Tuning a helical minibinder against a Helicobacter mobilisation domain protein

An arginine stands out in this site, a long, charged side chain on a helical face otherwise rich in leucine, isoleucine and valine. The target is a bacterial mobilisation domain-containing protein from Helicobacter, possibly just one domain of it. All structures here are predicted, and the binding changes are a model's assessment of those structures, not measurements.

Target sequence: MRLKNPQPYRKSKLKNGGRRMVFVLEAKSAQTLKRLSSENKTSMTKLLEAMILEHEKPSDSQNKWLKKSIALMQEHKNLYMGLNATFSNLNQIARHLNMNAFAGDGIHEALLIEIQTQVQNCTKQIGFLRILVLKNMALLGNKMPRRRS

Starting binder: MSRRERRIADLAGDLGGLYQEYQRLIEDFDRARSGRDRRRAAEAEWPVLERMDRTLRRLSRALR

Predicted starting complex, target first:
Amino acid sequence: MRLKNPQPYRKSKLKNGGRRMVFVLEAKSAQTLKRLSSENKTSMTKLLEAMILEHEKPSDSQNKWLKKSIALMQEHKNLYMGLNATFSNLNQIARHLNMNAFAGDGIHEALLIEIQTQVQNCTKQIGFLRILVLKNMALLGNKMPRRRS
Amino acid sequence: MSRRERRIADLAGDLGGLYQEYQRLIEDFDRARSGRDRRRAAEAEWPVLERMDRTLRRLSRALR
């Protein structure tokens, strides 16, 4: 078998430190890439490079959206991490109650006060997280009811 | 174990399960690469947080 018009492979040493990479694309994606390459009269490689660079440098609105989303995610994480100790304590209490079926009264007054404190802290933190979820949903799309005016 | 103690333990266990579900949703939100996927993850958080709030109120009543 011989090729009548083989691709030039002289550029195996890539300019500017480029890298040879191999991908397997889903059939729809491969077909779309080939079609767009034809329509734009450019190589599939050049088209992929352009798409990567466009994604890396988002528009002003996408950049604003991305920055706000990151800030809200960090706020979520901070509140979520504050809940770890509370839920760990509640789980430990639940295990203690289940294990201590035959040991007298079961719940001491000091333990009840501790549980009440953890429940109050959790309720407050859950309230803040619900507000953050509403802010995230409004930022990311219009799935929430519109404001009244 | 008393009825009250069993109720408190059950509600605390329910909160633990909801918290684990919430942890998975935060990981999905953090891992999302598109606005659509982030929105989907955020939308899933709301009913979980509502159930946690409801369960906390029931636990508060059981503690009185």
């Amino acid at each position: 078998m011989r090729l009548k018009n083989p691709q030039p492979y002289r550029k195996s040493k890539l300019k500017n430190g480029g890298r040879r990479m191999v991908f397997v694309l889903e059939a729809k994606s491969a077909q779309t890439l080939k079609r767009l390459s034809s329509e734009n009269k450019t190589s599939m490689t050049k088209l992929l490079e352009a798409m990567i660079l466009e994604h890396e440098k988002p528009s002003d609105s996408q950049n604003k959206w991305l920055k706000k989303s990151i800030a809200l995610m960090q706020e979520h994480k901070n509140l979520y991490m504050g809940l770890n100790a509370t839920f760990s304590n509640l789980n430990q209490i639940a295990r203690h109650l289940n294990m201590n079926a035959f040991a007298g009264d079961g719940i001491h007054e000091a333990l009840l006060i501790e549980i009440q404190t953890q429940v109050q802290n959790c309720t407050k933190q859950i309230g803040f997280l619900r507000i953050l979820v509403l802010k995230n949903m409004a930022l990311l799309g219009n799935k929430m009811p519109r404001r009244r005016s | 174990m008393s009825r009250r103690e069993r109720r408190i333990a059950d509600l605390a266990g329910d909160l633990g399960g909801l918290y684990q579900e919430y942890q998975r949703l935060i990981e999905d939100f953090d891992r999302a690469r598109s606005g659509r996927d982030r929105r989907r993850a955020a939308e899933a958080e709301w009913p979980v947080l509502e159930r946690m709030d409801r369960t906390l109120r029931r636990l508060s009543r059981a503690l009185r």

That arginine is the target's Arg130. The binder has two helices and 64 residues, so any higher residue number belongs to the target. Every change is made in the binder, on the best design so far, which I call the reference.

Trial 1 is G16N, in the first helix, where glycine only grazes the target's Asn91. Per the model, it probably enhances recognition of the target, and it is carried forward. Asn16 lightly touches both Phe87 and Asn91. Such faint contacts explain little, though replacing glycine may also steady the helix.

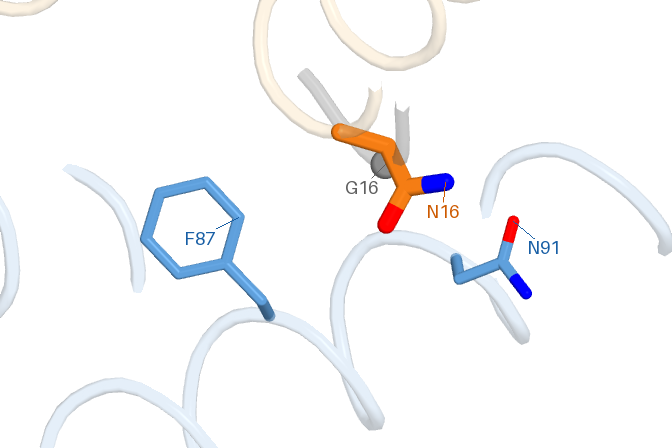
G16N near Phe87 and Asn91, with the old side chain gray, the new one orange and target residues blue. Each close-up shows one of several predicted models, with close polar atoms joined by dashes; a bond that most other predictions lack is treated as absent in the text.

Trial 2 evaluates Y19H/R24Q/R31A/A42L. Tyr19 lies against Tyr80, Leu83 and Phe87 and hydrogen-bonds to Asn84, Ala42 skims the surface around Met137, and neither arginine has a lasting contact. The result is predicted to bind about as tightly as the reference, which stays. His19 keeps Asn84 and Phe87 but gives up Tyr80 and Leu83, while Leu42 settles onto Val133, Asn136 and Met137. Gains and losses may cancel.

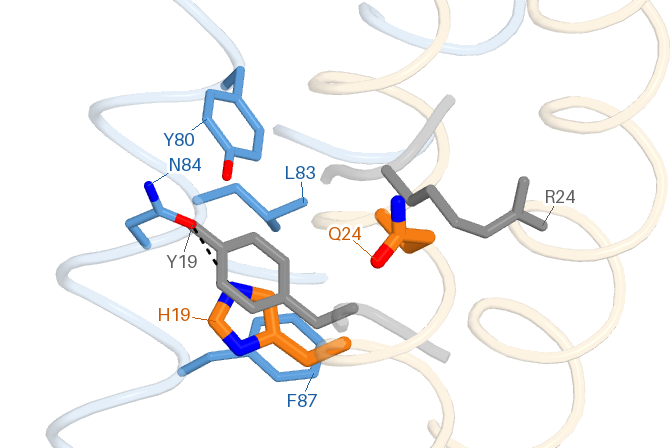
Y19H and R24Q, shown with Tyr80, Leu83, Asn84 and Phe87.

Trial 3 is F29Y, at a first-helix ring touching Met73, Asn136 and Leu140. The mutant should bind less avidly than the reference and is dropped. Tyr29 adds a hydrogen bond to Asn136 but leaves Leu140. In this setting, the bond perhaps fails to repay the lost packing.

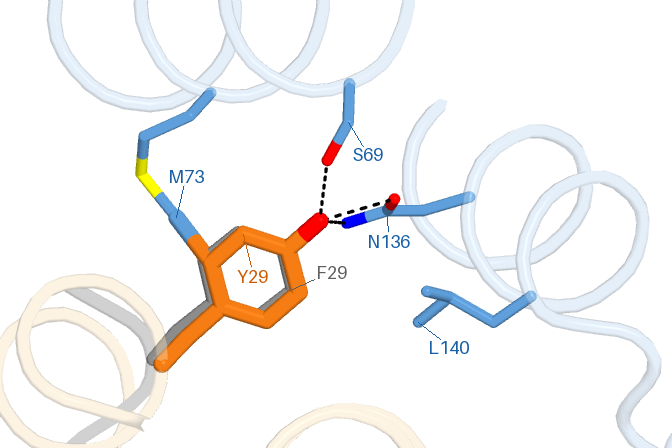
F29Y among Ser69, Met73, Asn136 and Leu140.

Trial 4 makes L56G in the second helix, where leucine rests on Val119 and Cys122. The variant is expected to fall far short of the reference in binding. Gly56 hardly reaches Val119 and Thr123, and the binder's Leu49 and Trp46 also lose contacts. Glycine likely leaves a hydrophobic gap and loosens the helix.

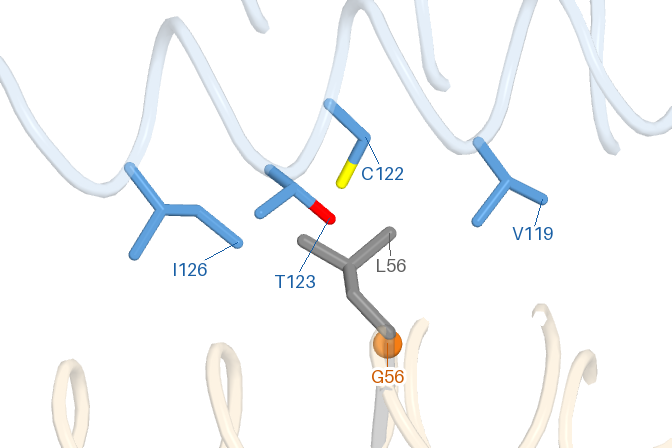
L56G opposite Val119, Cys122, Thr123 and Ile126.

Trial 5 is L15M, at a leucine leaning on Phe87. The model suggests that recognition stays intact, and the reference is unchanged. Met15 meets the same ring, so a flexible hydrophobic chain of similar size seems to serve equally well.

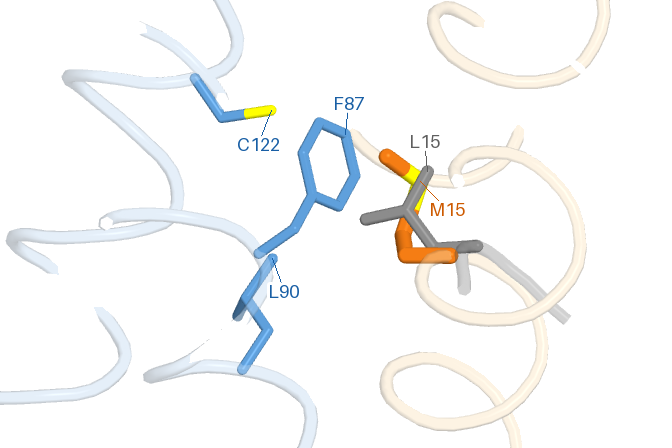
L15M beside Phe87, Leu90 and Cys122.

Trial 6 tests L49D, where leucine covers Ile126, Leu129, Arg130 and Val133. The prediction is a far looser binder than the reference. Asp49 touches only Arg130. An acid beside an arginine sounds attractive, but aspartate is probably too short to cover this patch and puts its charge against greasy neighbours.

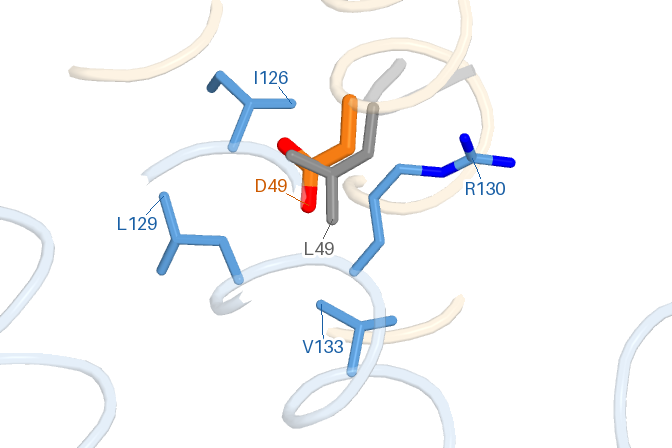
L49D facing Ile126, Leu129, Arg130 and Val133.

Trial 7 combines L15F/I26V/E45L/L49F. The original residues contact Phe87, His76, Val133 and the patch around Ile126, respectively. This mutant should bind much less avidly than the reference. The model cannot place it reliably, so there are no new contacts to read. The two added rings might crowd the interface, but no single change can be blamed.

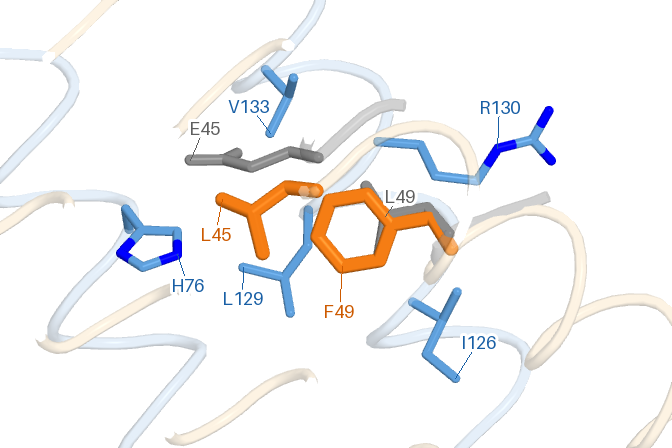
L49F and E45L, with His76, Ile126, Leu129, Arg130 and Val133.

Trial 8 is Q23R/R39H/E45L/W46F. Gln23 hydrogen-bonds to Tyr80, Arg39 touches Leu140 and Asn142, Glu45 meets Val133, and Trp46 spans Arg130, Leu134 and Pro145. Binding is expected to fall well below that of the reference. Arg23 loses the hydrogen bond, His39 moves from Asn142 to Met137, Leu45 stays on Val133, and Phe46 reaches only Val133 and Leu134. The smaller ring and lost polar contacts are plausible, inseparable causes.

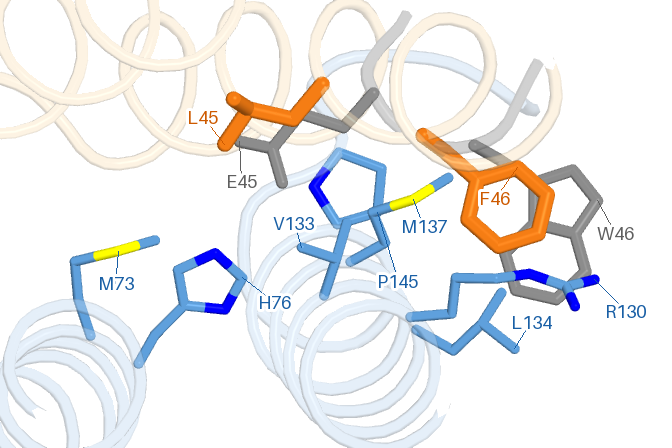
W46F and E45L, with target residues including Arg130, Val133, Leu134 and Pro145.

Trial 9 brings M1Q/L15V/R38K/L59N, at residues lying on Ala101, Phe87, Leu140 and Val119, in that order. Per the model, recognition is probably badly impaired. No trustworthy binding arrangement emerges. Shrinking Leu15 and putting a polar amide opposite Val119 could both weaken hydrophobic packing, but that is a guess.

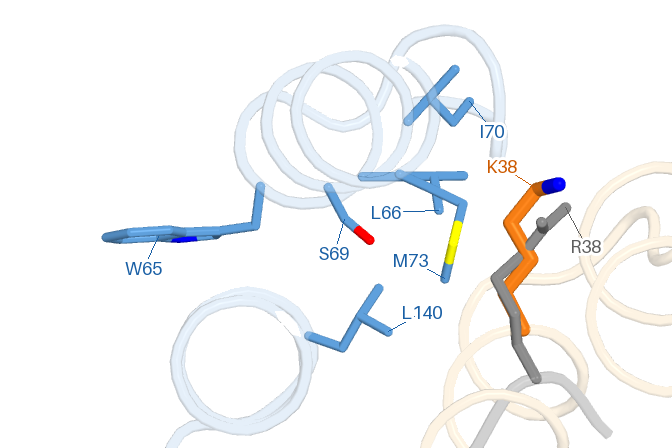
R38K, with Trp65, Leu66, Ser69, Ile70, Met73 and Leu140.

Trial 10 evaluates E43T, at a second-helix glutamate that just brushes Met137 and Asn142. The result is a predicted looser binder than the reference. Thr43 retains only a light touch on Met137. The contacts hardly account for this, although threonine's branched side chain suits a helix less well.

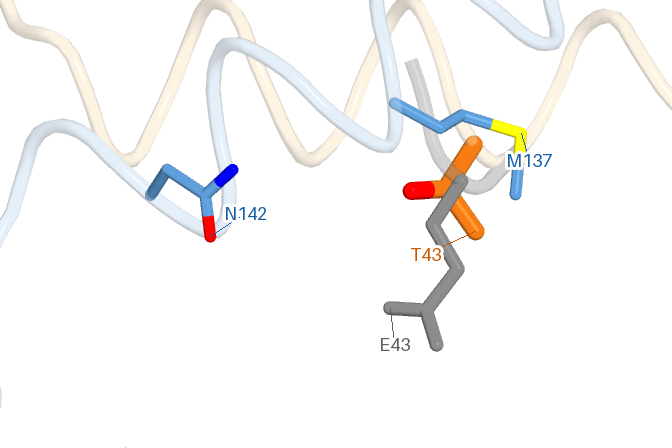
E43T near Met137 and Asn142.

Trial 11 is I8T/R31A/W46Y/D53E. Ile8 sits on Leu97, Arg31 has no regular partner, Trp46 spans Arg130, Leu134 and Pro145, and Asp53 forms a salt bridge with Arg130. The mutant should bind far less avidly than the reference. Glu53 keeps the bridge and Tyr46 hydrogen-bonds to Arg130, but the Pro145 contact disappears and Thr8 scarcely reaches Leu97. Reduced hydrophobic coverage may outweigh the new bond.

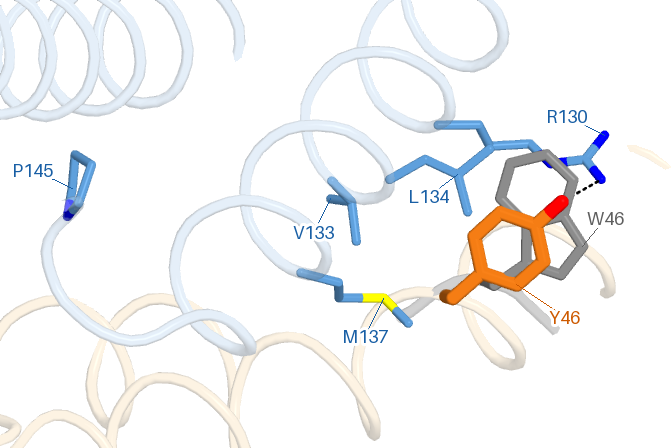
W46Y with Arg130, Val133, Leu134, Met137 and Pro145.

Trial 12 makes E5V/I26V/F29Y/E45M. Glu5 touches Gly106 and hydrogen-bonds to the Ile107 backbone, Ile26 meets His76, Phe29 touches Met73, Asn136 and Leu140, and Glu45 lies on Val133. The variant is expected to surpass the reference in binding, and all four changes are carried forward. Val5 now contacts Leu97, Val26 contacts Tyr80, Met45 bridges Met73 and Val133, and Tyr29 hydrogen-bonds to Ser69 and Asn136. Trading acids for hydrophobic residues may suit these surfaces. Since F29Y was unfavorable alone, it either depends on its companions or is offset by them.

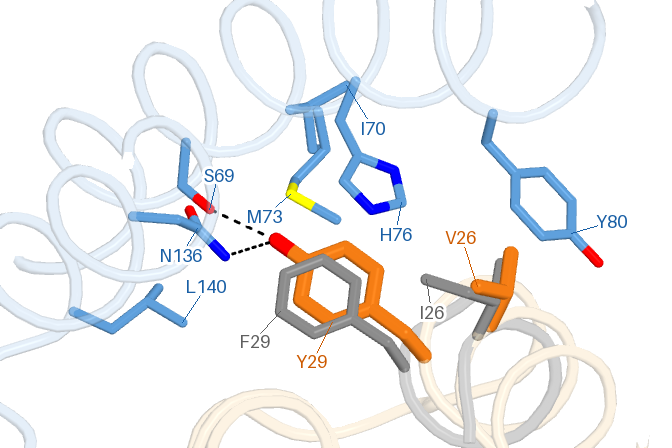
F29Y and I26V, with target residues including Ser69, Met73, Tyr80 and Asn136.

Trial 13 is L49R, at the leucine covering Ile126, Leu129, Arg130 and Val133. Per the model, it probably improves recognition, and it joins the reference. Arg49 still lies along Ile126, Leu129 and Arg130, and adds a hydrogen bond to the Ile126 backbone. Its long stem apparently stands in for leucine while its tip finds a polar partner, enough to offset the nearby positive charge of Arg130. Elsewhere, the binder's Met1 gains a backbone hydrogen bond with Ala101.

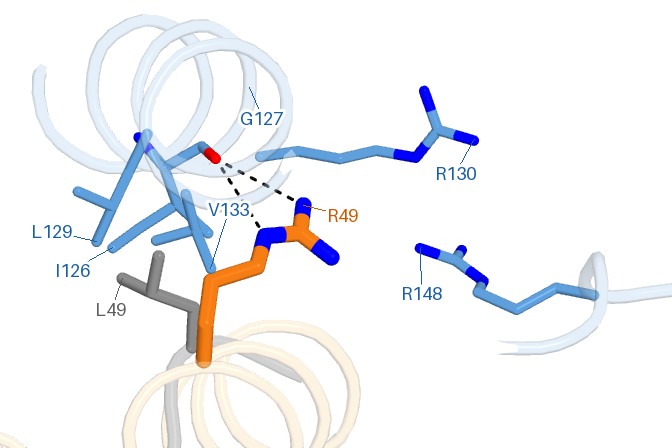
L49R with Ile126, Gly127, Leu129, Arg130, Val133 and Arg148.

Trial 14 evaluates M1Y/I8M/A9R/M52Y. Met1 holds Ala101 and His108, Ile8 now rests on Leu112, Ala9 skims Leu97 and Asn98, and Met52 lies on Ile126. The prediction is a much looser binder than the reference, with no dependable placement on the target. The added bulk may not fit, but the cause cannot be isolated.

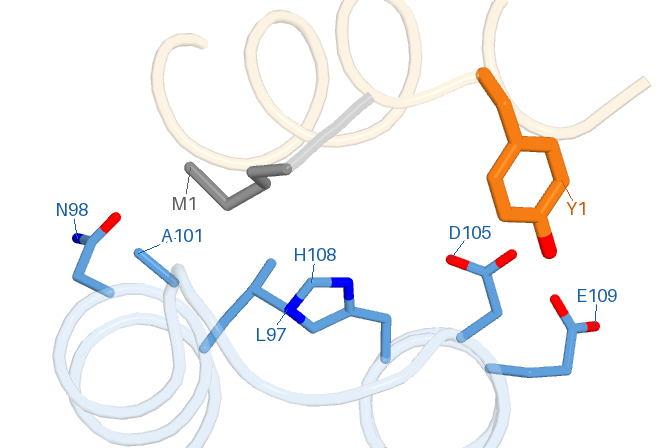
M1Y laid onto the earlier design's pose, near Leu97, Asn98, Ala101 and His108.

Trial 15 is Y19K, where tyrosine contacts Leu83, Asn84 and Phe87 and hydrogen-bonds to both the side chain and backbone of Asn84. The mutant should bind far less avidly than the reference. Lys19 keeps Phe87 and a hydrogen bond to Asn84, but loses Leu83 and the backbone bond, and the binder's Met1 leaves Ala101. Histidine made similar contacts in a tolerated combination, so a largely neutral ring probably suits this spot better than a flexible, charged chain.

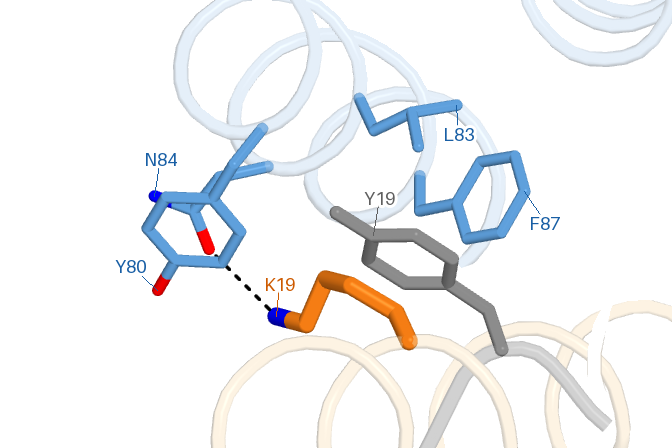
Y19K beside Tyr80, Leu83, Asn84 and Phe87.

Trial 16 makes R49F, at the arginine that lies along Ile126, Leu129 and Arg130 and bonds to the Ile126 backbone. The variant is expected to fall far short of the reference in binding. Phe49 touches Leu129, Arg130 and Val133 but loses Ile126 entirely, and the binder's Met1 and Arg38 lose contacts too. Leucine and arginine both reach Ile126 while aspartate and phenylalanine do not, which suggests that this contact matters more than hydrophobicity alone.

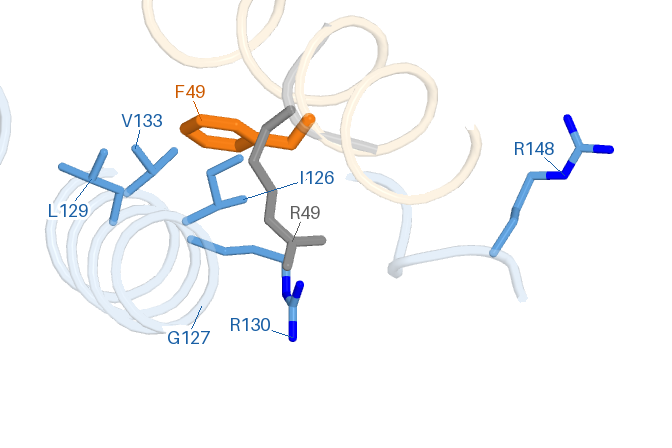
R49F with Ile126, Gly127, Leu129, Arg130, Val133 and Arg148.

The best design overall comes from trial 13 and carries E5V/G16N/I26V/F29Y/E45M/L49R. It has a confidently modelled interface and is predicted to bind far better than the starting design.

Final binder: MSRRVRRIADLAGDLNGLYQEYQRLVEDYDRARSGRDRRRAAEAMWPVRERMDRTLRRLSRALR

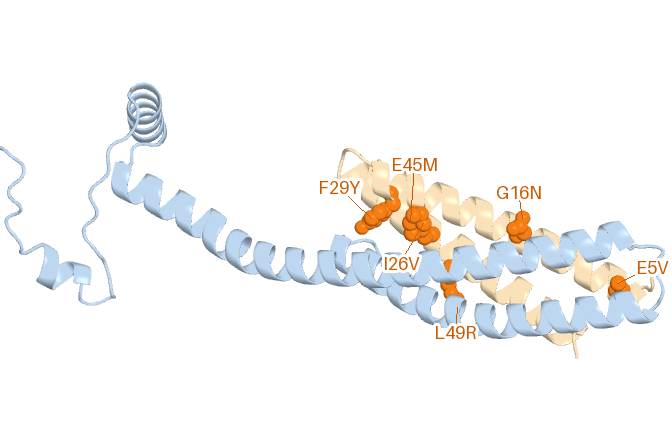
The final complex, with the target pale blue, the binder pale orange and side chains that differ from the start as orange spheres.

For this target, the predictions favor broad hydrophobic coverage with a few well-placed hydrogen bonds. On the binder's first helix, that means leucine or methionine at 15 against Phe87, asparagine over glycine at 16, and a ring at 19 that can bond to Asn84. On the second, they favor Leu56 against Val119 and Cys122, flanked by Met52, Leu59 and Leu63, and a flexible chain at 49 that reaches Ile126, with arginine the best tried. Trp46 across Arg130, Leu134 and Pro145 looks worth keeping, though it was only replaced in combinations. Likewise, Val5, Val26, Tyr29 and Met45 are supported only as a set.

The predictions argue against glycine at 56, aspartate or phenylalanine at 49, lysine at 19, threonine at 43, and tyrosine at 29 on its own. Near Arg130, they favor choosing a side chain for its reach and packing before its charge.